# Nanobody design against a Catenulispora DUF2218 domain

This site on the DUF2218 domain-containing protein from Catenulispora mixes charges of both signs with polar loops and little hydrophobic surface. A binder has to pack against it while compensating the polar groups it takes out of water. Every structure here is computed, and every statement about binding rests on a prediction rather than a measurement.

Target sequence: MPTAEGHVPTDRASRYLQQLCSHASRMRHVGIGIGHAAHRGPSVEATSDSTGRITRGSARCDLTASPTALVLHVTADDEEQLRALQEAVTRTLERAGRRDGLKVVWE

Starting nanobody (VHH): QVQLQESGGGLVQPGGSLRLSCAASGFTSEIYLMRWYRQAPGEEREFVAFILFKKNSTNYADSVKGRFTISRDNGKNTLYLQMNSLKPEDTAVYFCVAFLRKPTLSWGQGTQVTVSS

Modelled complex:
């Protein structure tokens, strides 16, 4: 099962976690291809002040906020769905954190 | 366990240049990213530029792109900010920040840059 790990260097990780999760209705399912938005819709929830989860089709991004970074763990059934969610999360975070110079660093 | 010491600030006329330095000491092998921020009185801090150590990638705020250049000297663990074509709106305290692989930030104390005729 394809996985990816990344992080965003910031002392405002919880703030960006909350922004990403509340942006859920605006995030489009890039690369899901099967149109589950009509079937079930995206599931994006902050599960606490420092943890959250984005689920789209087979792809999932688990978010953890620390004092120095927002940590990202992405899993999916295939590489195409993995890359699609990575790209969507990257674009959203870097746009939201443009004034803070946010950059997602993937391993 | 990383200490940062900034220098190179001062008073300069519009159109002038300054070079800021940020010397890192201590366990500098843990640093993977360094940033410049700036903050004017009564304003939120503003990102200026960053450099990722291992990916050799840099990024700049739109307001300074083309005028400022971030660089580092690997041998001396010193971060630089070359500031050209300075404008009154560049007036601020400039801070360098180091991000370490263990979840720790180090901040410099700041150096004042004043651009005034």
């Amino acid at each position: 099962m394809p996985t990816a790990e990344g992080h965003v260097p910031t002392d405002r990780a919880s703030r960006y976690l909350q922004q990403l999760c509340s942006h859920a209705s605006r995030m489009r399912h890039v690369g899901i291809g099967i149109g589950h938005a009509a079937h079930r819709g995206p599931s994006v929830e902050a599960t606490s002040d420092s943890t959250g989860r984005i689920t789209r089709g087979s792809a999932r991004c688990d978010l953890t906020a620390s004092p120095t970074a927002l940590v990202l763990h992405v899993t999916a059934d295939d590489e195409e769905q993995l890359r699609a969610l990575q790209e969507a999360v990257t674009r959203t975070l870097e746009r939201a954190g443009r004034r803070d110079g946010l950059k997602v660093v993937w391993e | 366990q990383v200490q940062l010491q900034e220098s190179g600030g001062g008073l300069v006329q519009p159109g002038g240049s300054l070079r800021l330095s940020c010397a890192a000491s201590g366990f500098t092998s843990e640093i993977y990213l360094m940033r410049w921020y700036r903050q004017a009185p009564g304003e939120e801090r503003e990102f200026v530029a960053f450099i990722l150590f291992k990916k050799n990638s840099t990024n700049y705020a739109d307001s300074v792109k083309g005028r400022f250049t971030i660089s580092r000297d690997n041998g001396k663990n010193t971060l630089y900010l070359q500031m050209n074509s300075l404008k009154p709106e560049d007036t601020a305290v400039y801070f360098c920040v180091a991000f370490l692989r263990k979840p720790t930030l180090s901040w410099g104390q700041g150096t004042q840059v004043t651009v005034s005729s």

Numbering is sequential along each chain, not by an antibody scheme. The starting design, which is the first lead, reaches the target's His7–Asp11 and Arg98–Val105 stretches and its Thr68 through the CDR loops and framework. Mutations always refer to the binder.

## 1. Y32S/T104D

Predicted binding deteriorates after Y32S/T104D, so the starting design stays. In CDR1, Tyr32 hydrogen-bonds to target His7 and packs against His7 and Pro9, whereas the short serine holds no contact. Neighboring Leu33 also loses target Pro9. Position 104 in CDR3 only grazes target Thr68 either way.

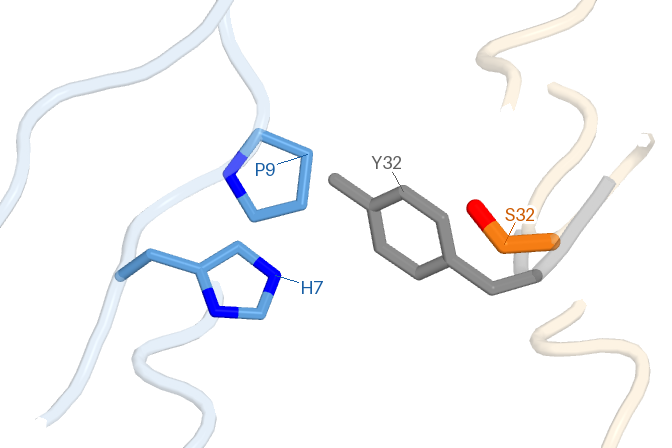
Y32S near target His7 and Pro9, with the old side chain gray, the new one orange and target residues blue. Throughout, dashed lines are the polar contacts of just the one model drawn; the description keeps to bonds found in a majority of the models.

## 2. F99Y/T104S

F99Y/T104S is predicted to enhance affinity and becomes the current lead. In CDR3, tyrosine preserves the phenylalanine's packing on target Pro9 and Thr10 while adding a hydroxyl, and Ser104 still only brushes target Thr68. Elsewhere, binder Tyr37 gains packing on target Asp100 and Phe50 on target Gly101, though other contacts lapse. No single cause stands out.

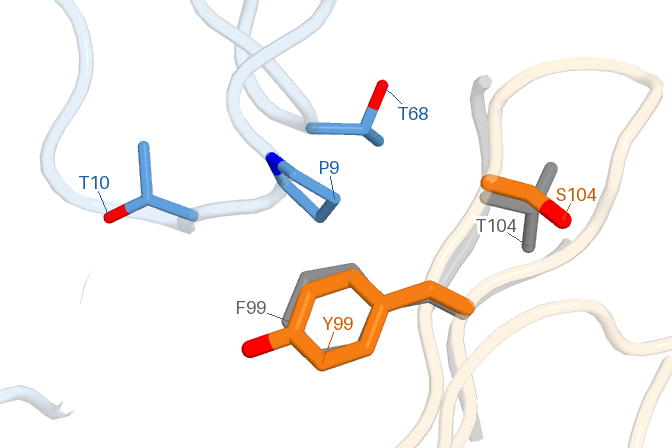
F99Y/T104S with target Pro9, Thr10 and Thr68.

## 3. Y99R/L105V

The Y99R/L105V variant is predicted to bind far less strongly than the current lead and is discarded. Tyr99 covers target Pro9 and Thr10, and Leu105, also in CDR3, rests on target Asp11 and Thr68. Their replacements yield no reliable complex, perhaps because a flexible cation substitutes poorly for a ring.

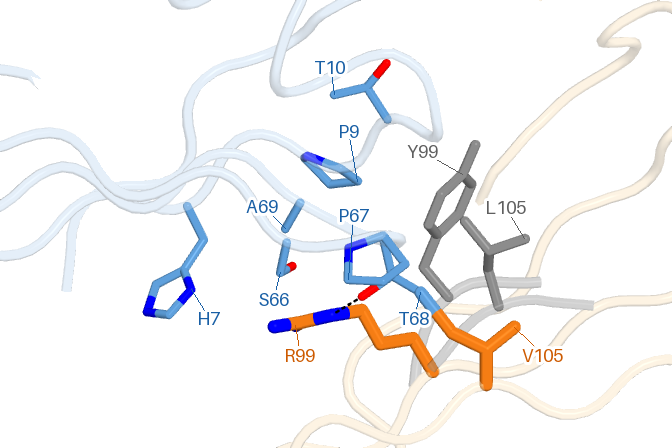
Y99R/L105V near target Pro9, Thr10 and Thr68.

## 4. Y99I/L105M

With Y99I/L105M, predicted binding drops sharply, and the lead stands. Both new side chains are hydrophobic, yet the binder cannot be placed with confidence. Branched isoleucine lacks a flat face for target Pro9, which suggests that shape matters, although methionine may contribute.

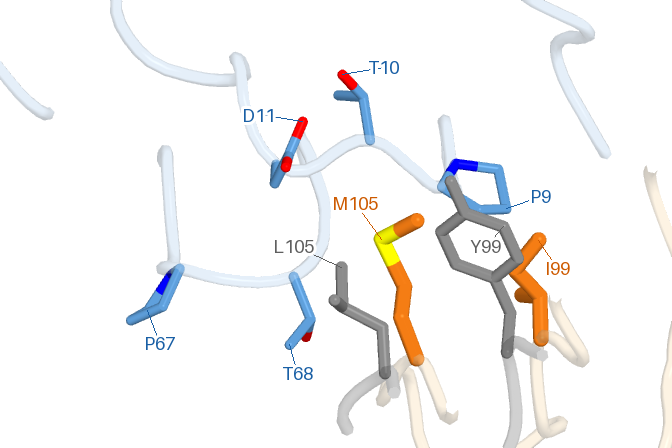
Y99I/L105M near target Pro9, Thr10, Asp11 and Thr68.

## 5. R35W/S104P

Modelled binding deteriorates greatly after R35W/S104P, and the pair is dropped. Arg35 in CDR1 hydrogen-bonds to the backbone of target Pro9 and Gly101, tying two loops together. Tryptophan only packs on Pro9, and the pose shifts, pulling binder Tyr37 off target Asp100. Pro104 remains at the edge of target Thr68.

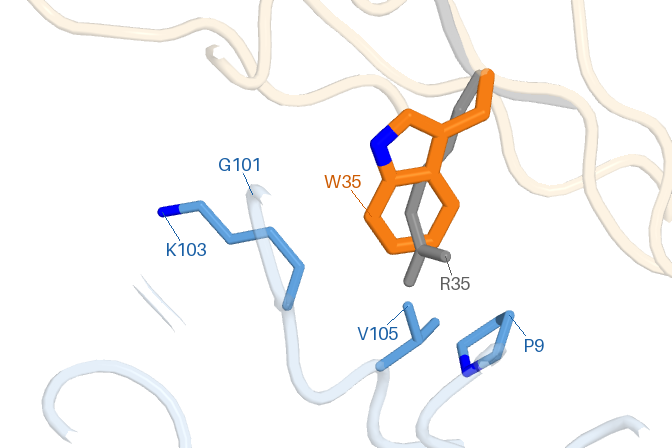
R35W near target Pro9 and Gly101, with the old binder laid onto the new pose.

## 6. R35K/L105H

R35K/L105H is predicted to reduce affinity severely and is not kept. Lysine retains the charge and the bond to target Gly101 but loses the one to Pro9, plausibly because it lacks arginine's broad array of donors. His105 keeps target Thr68 but not Asp11, and binder Phe47 loses its backbone bond to target Arg99.

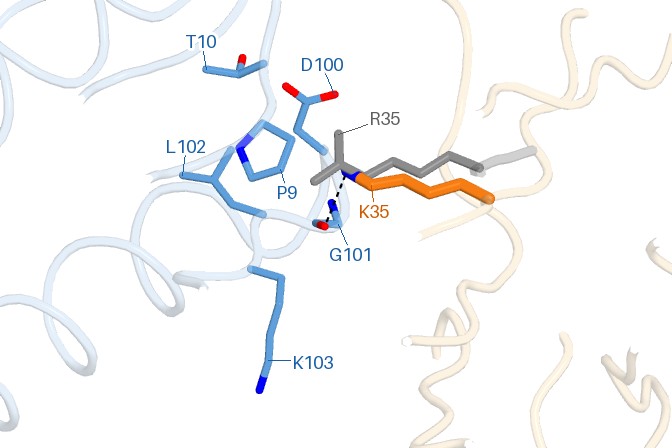
R35K near target Pro9, Asp100 and Gly101.

## 7. F50L/Y99L

The F50L/Y99L variant is expected to bind much more weakly than the current lead, which stays. It removes the CDR2 ring lying on target Gly101 and Lys103 along with the CDR3 ring on target Pro9 and Thr10. No dependable pose emerges, so the damage cannot be apportioned.

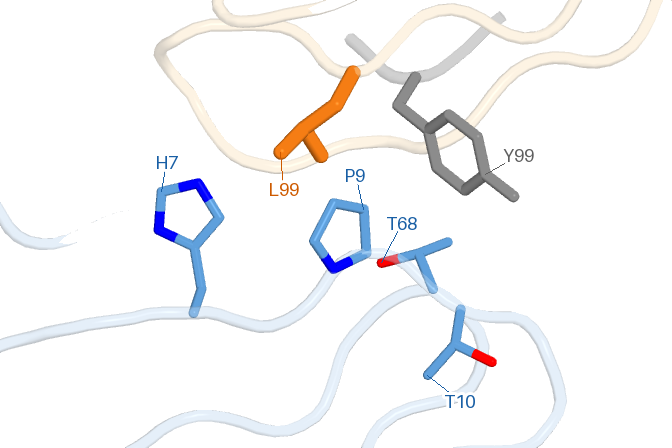
Y99L near target His7, Pro9, Thr10 and Thr68.

## 8. F50I/L52K

Given F50I/L52K, computed binding falls steeply, and the lead is unchanged. Ile50 still touches target Lys103 but loses Gly101. Leu52 packs on that same lysine, while Lys52 merely skims target Val105. Lost packing and a new positive charge near Lys103 could both count against these CDR2 mutations.

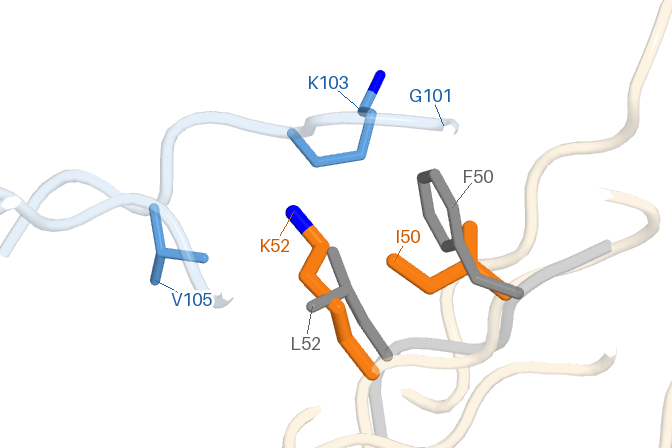
F50I/L52K with target Gly101, Lys103 and Val105.

## 9. Y32P/L105S

Predicted binding is far poorer after Y32P/L105S, so neither is retained. The mutations remove side chains that pack on target Pro9 and on Asp11 and Thr68, respectively, and the resulting pose is uncertain. Proline may also distort the CDR1 backbone.

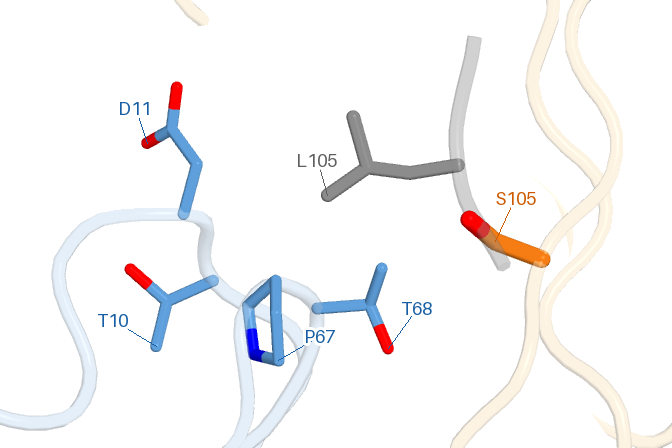
L105S near target Thr10, Asp11 and Thr68.

## 10. R35Y/L52Q

R35Y/L52Q is computed to reduce affinity and is set aside. Tyr35 sits loosely by target Pro9 and Gly101 without arginine's backbone bonds, and Gln52 gives up close packing on target Lys103. A new hydrogen bond from binder Tyr32 to target Glu107 apparently does not compensate.

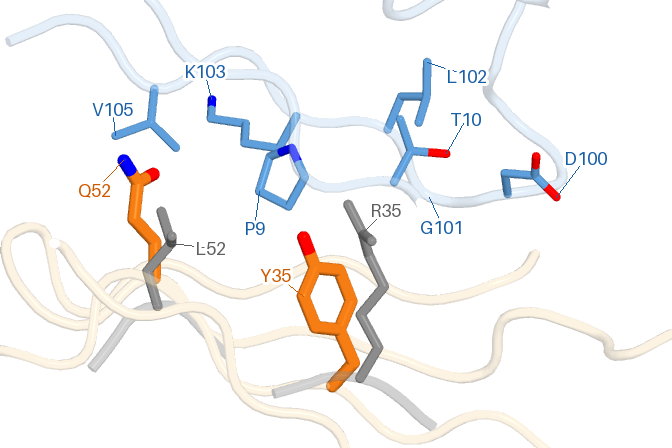
R35Y/L52Q near target Pro9, Gly101 and Lys103.

## 11. L33N/Y99A

The L33N/Y99A variant is predicted to bind far less strongly than the current lead and goes no further. Position 33 in CDR1 hardly meets target Pro9 with either residue. Ala99 leaves target Pro9 and Thr10 for Thr68 as the pose shifts, and Arg35 loses its original backbone bonds. The ring may therefore help hold the binder in register.

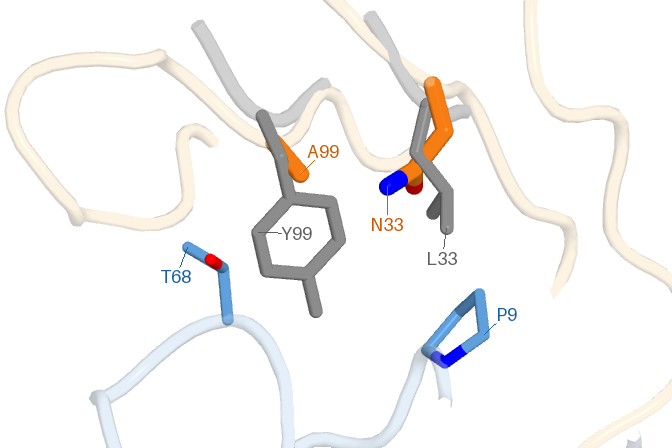
L33N/Y99A with target Pro9 and Thr68, the old binder laid onto the new pose.

## 12. Y99N/P103T

With Y99N/P103T, expected binding drops heavily, and the lead holds. No trustworthy pose is found. Small, polar asparagine is unlikely to cover target Pro9 and Thr10 as tyrosine does, and replacing Pro103, which only grazes target Thr68, may loosen CDR3.

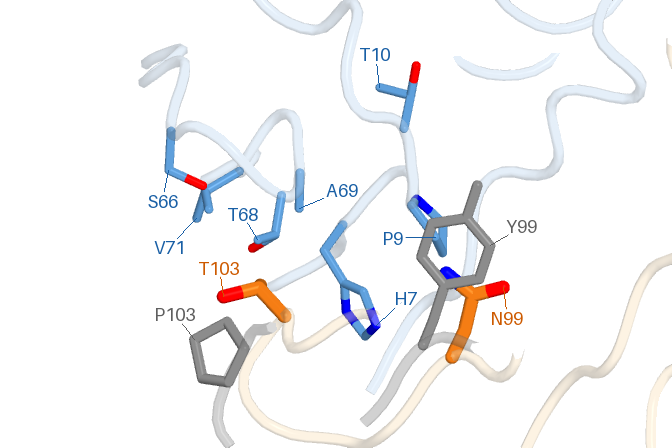
Y99N/P103T near target Pro9, Thr10, Thr68 and Ala69.

## 13. Y32L/S57E

Predicted binding improves after Y32L/S57E, making this the current lead. Ser57 in CDR2 has no lasting contact, but the longer, negatively charged glutamate forms a salt bridge with target Lys103. Leu32 gives up tyrosine's packing on target Pro9, while Tyr99 gains a hydrogen bond to target His7 and binder Arg45 loses its pairing with target Asp100. The new salt bridge is a plausible cause, though it is not tested alone.

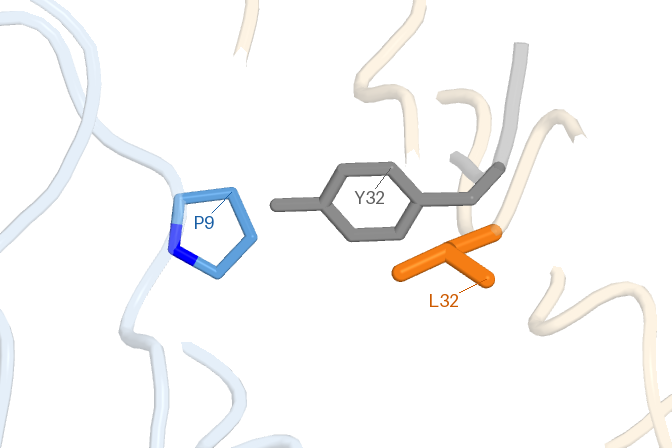
Y32L beside target Pro9.

## 14. L33I/L105A

L33I/L105A is predicted to enhance affinity and is carried forward as the current lead. Position 33 moves its packing from target Lys103 to Pro9, and Leu32 now reaches target His7. Ala105 keeps target Thr68 but releases Thr10 and Asp11. Binder Arg45 is also no longer close to the like charge of target Arg12, although binder Lys65 now nears target Arg98. A smaller side chain may let the binder settle better, but either mutation could be responsible.

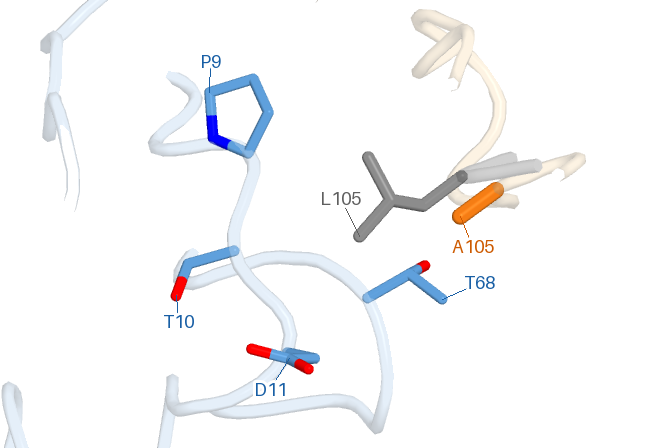
L105A near target Pro9, Thr10, Asp11 and Thr68.

## 15. K55T/N56G

The K55T/N56G variant is predicted to bind about as strongly as the current lead and is not adopted. Neither CDR2 position makes a steady target contact before or after, consistent with the lack of effect.

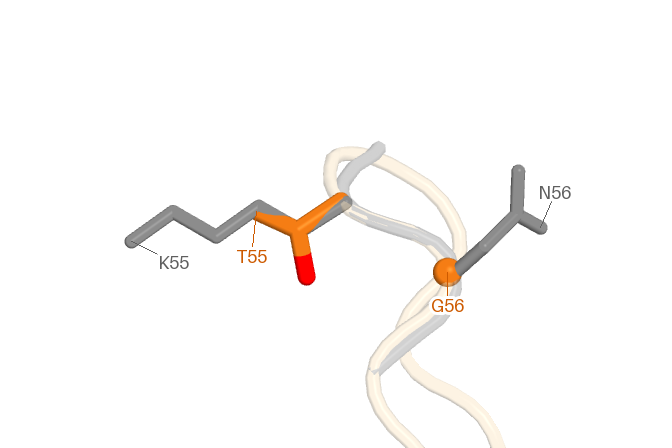
K55T/N56G, with no target residue close enough to be drawn.

## 16. Y99M/S104A

Given Y99M/S104A, modelled binding drops markedly, and the lead stays. Methionine keeps target Pro9 but loses Thr10, and binder Pro103 slips off target Ala69. Position 104 bonds to target Thr68 through the backbone with either residue, which points to the missing ring as the likelier cause.

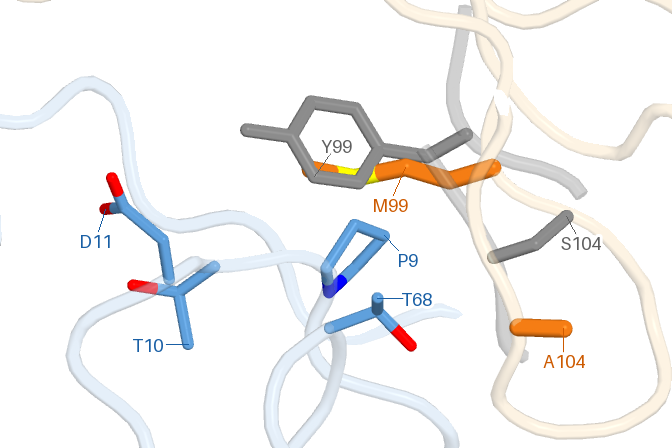
Y99M/S104A with target Pro9, Thr10 and Thr68.

## 17. Y99F/A105H

Computed binding deteriorates after Y99F/A105H, and the pair is not kept. Phe99 still packs on target Pro9 and Thr10, and His105 on target Thr68, so the contacts do not explain the decline. The lost hydroxyl or the added bulk might matter.

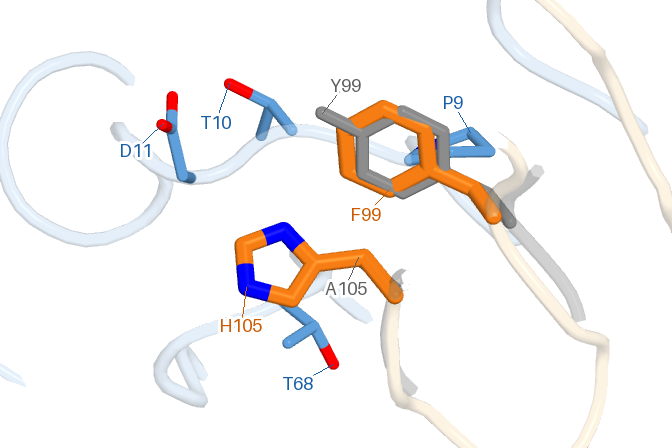
Y99F/A105H with target Pro9, Thr10 and Thr68.

## 18. L32P/R35P

L32P/R35P is predicted to reduce affinity drastically and is discarded. No credible pose remains. Leu32 packs on target His7 and Pro9, and Arg35 bonds to the backbone of target Pro9 and Gly101. Proline cannot donate hydrogen bonds and may strain CDR1 at either position.

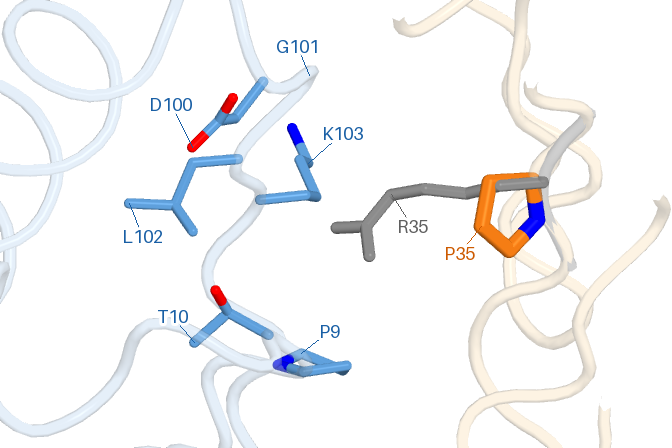
R35P near target Pro9 and Gly101, with the variant laid onto the earlier design's pose.

## 19. R35W/A105T

The R35W/A105T variant is expected to bind much less strongly than the current lead, which stands. Tryptophan packs on target Pro9 and bonds to the Gly101 backbone, but loses the bond to Pro9. Its bulk may displace its neighbors, since Ile33 leaves target Pro9 and Tyr99 leaves target Thr10. Thr105 only skims target Thr68.

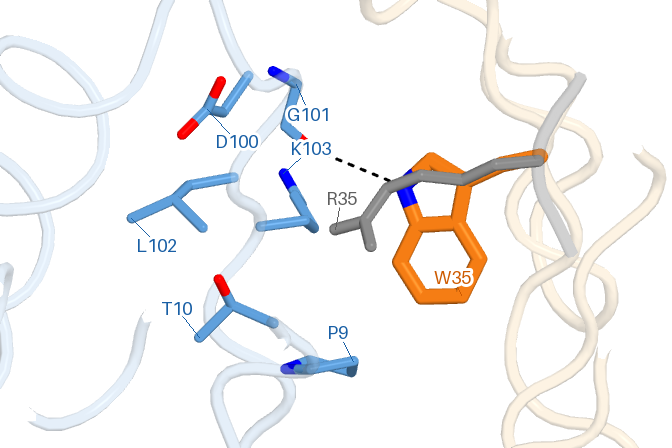
R35W near target Pro9, Thr10 and Gly101.

## The final design

The best design is variant 14, which carries Y32L/L33I/S57E/F99Y/T104S/L105A. It is predicted to bind far better than the start, with a confidently modelled interface.

Final sequence: QVQLQESGGGLVQPGGSLRLSCAASGFTSEILIMRWYRQAPGEEREFVAFILFKKNETNYADSVKGRFTISRDNGKNTLYLQMNSLKPEDTAVYFCVAYLRKPSASWGQGTQVTVSS

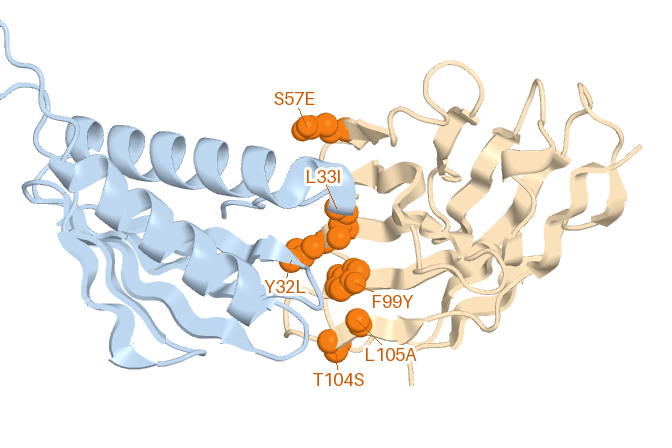
The final complex, with the target pale blue, the binder pale orange and side chains that differ from the start as orange spheres.

## What this target wants

The predictions favor arginine at binder position 35, bridging the backbone of target Pro9 and Gly101, and an aromatic ring at 99, tyrosine in the best design, over target Pro9 and Thr10. They also favor Phe50 and Leu52 packing around target Lys103, with Glu57 meeting its charge. Aliphatic residues at 32 and 33 suit target His7 and Pro9, and small ones at 104 and 105 fit beside target Thr68.

The final model also pairs binder Arg45, Asp62 and Arg101 with target Asp11, Arg98 and Glu107, respectively, and packs Phe47 against target Arg99–Gly101, though none of these positions is varied.

The predictions argue against replacing Arg35, even with lysine, and against non-aromatic residues at 50 or 99, proline in CDR1, and polar or positive residues at 52. Because all mutations come in pairs, these single-position preferences remain inferences.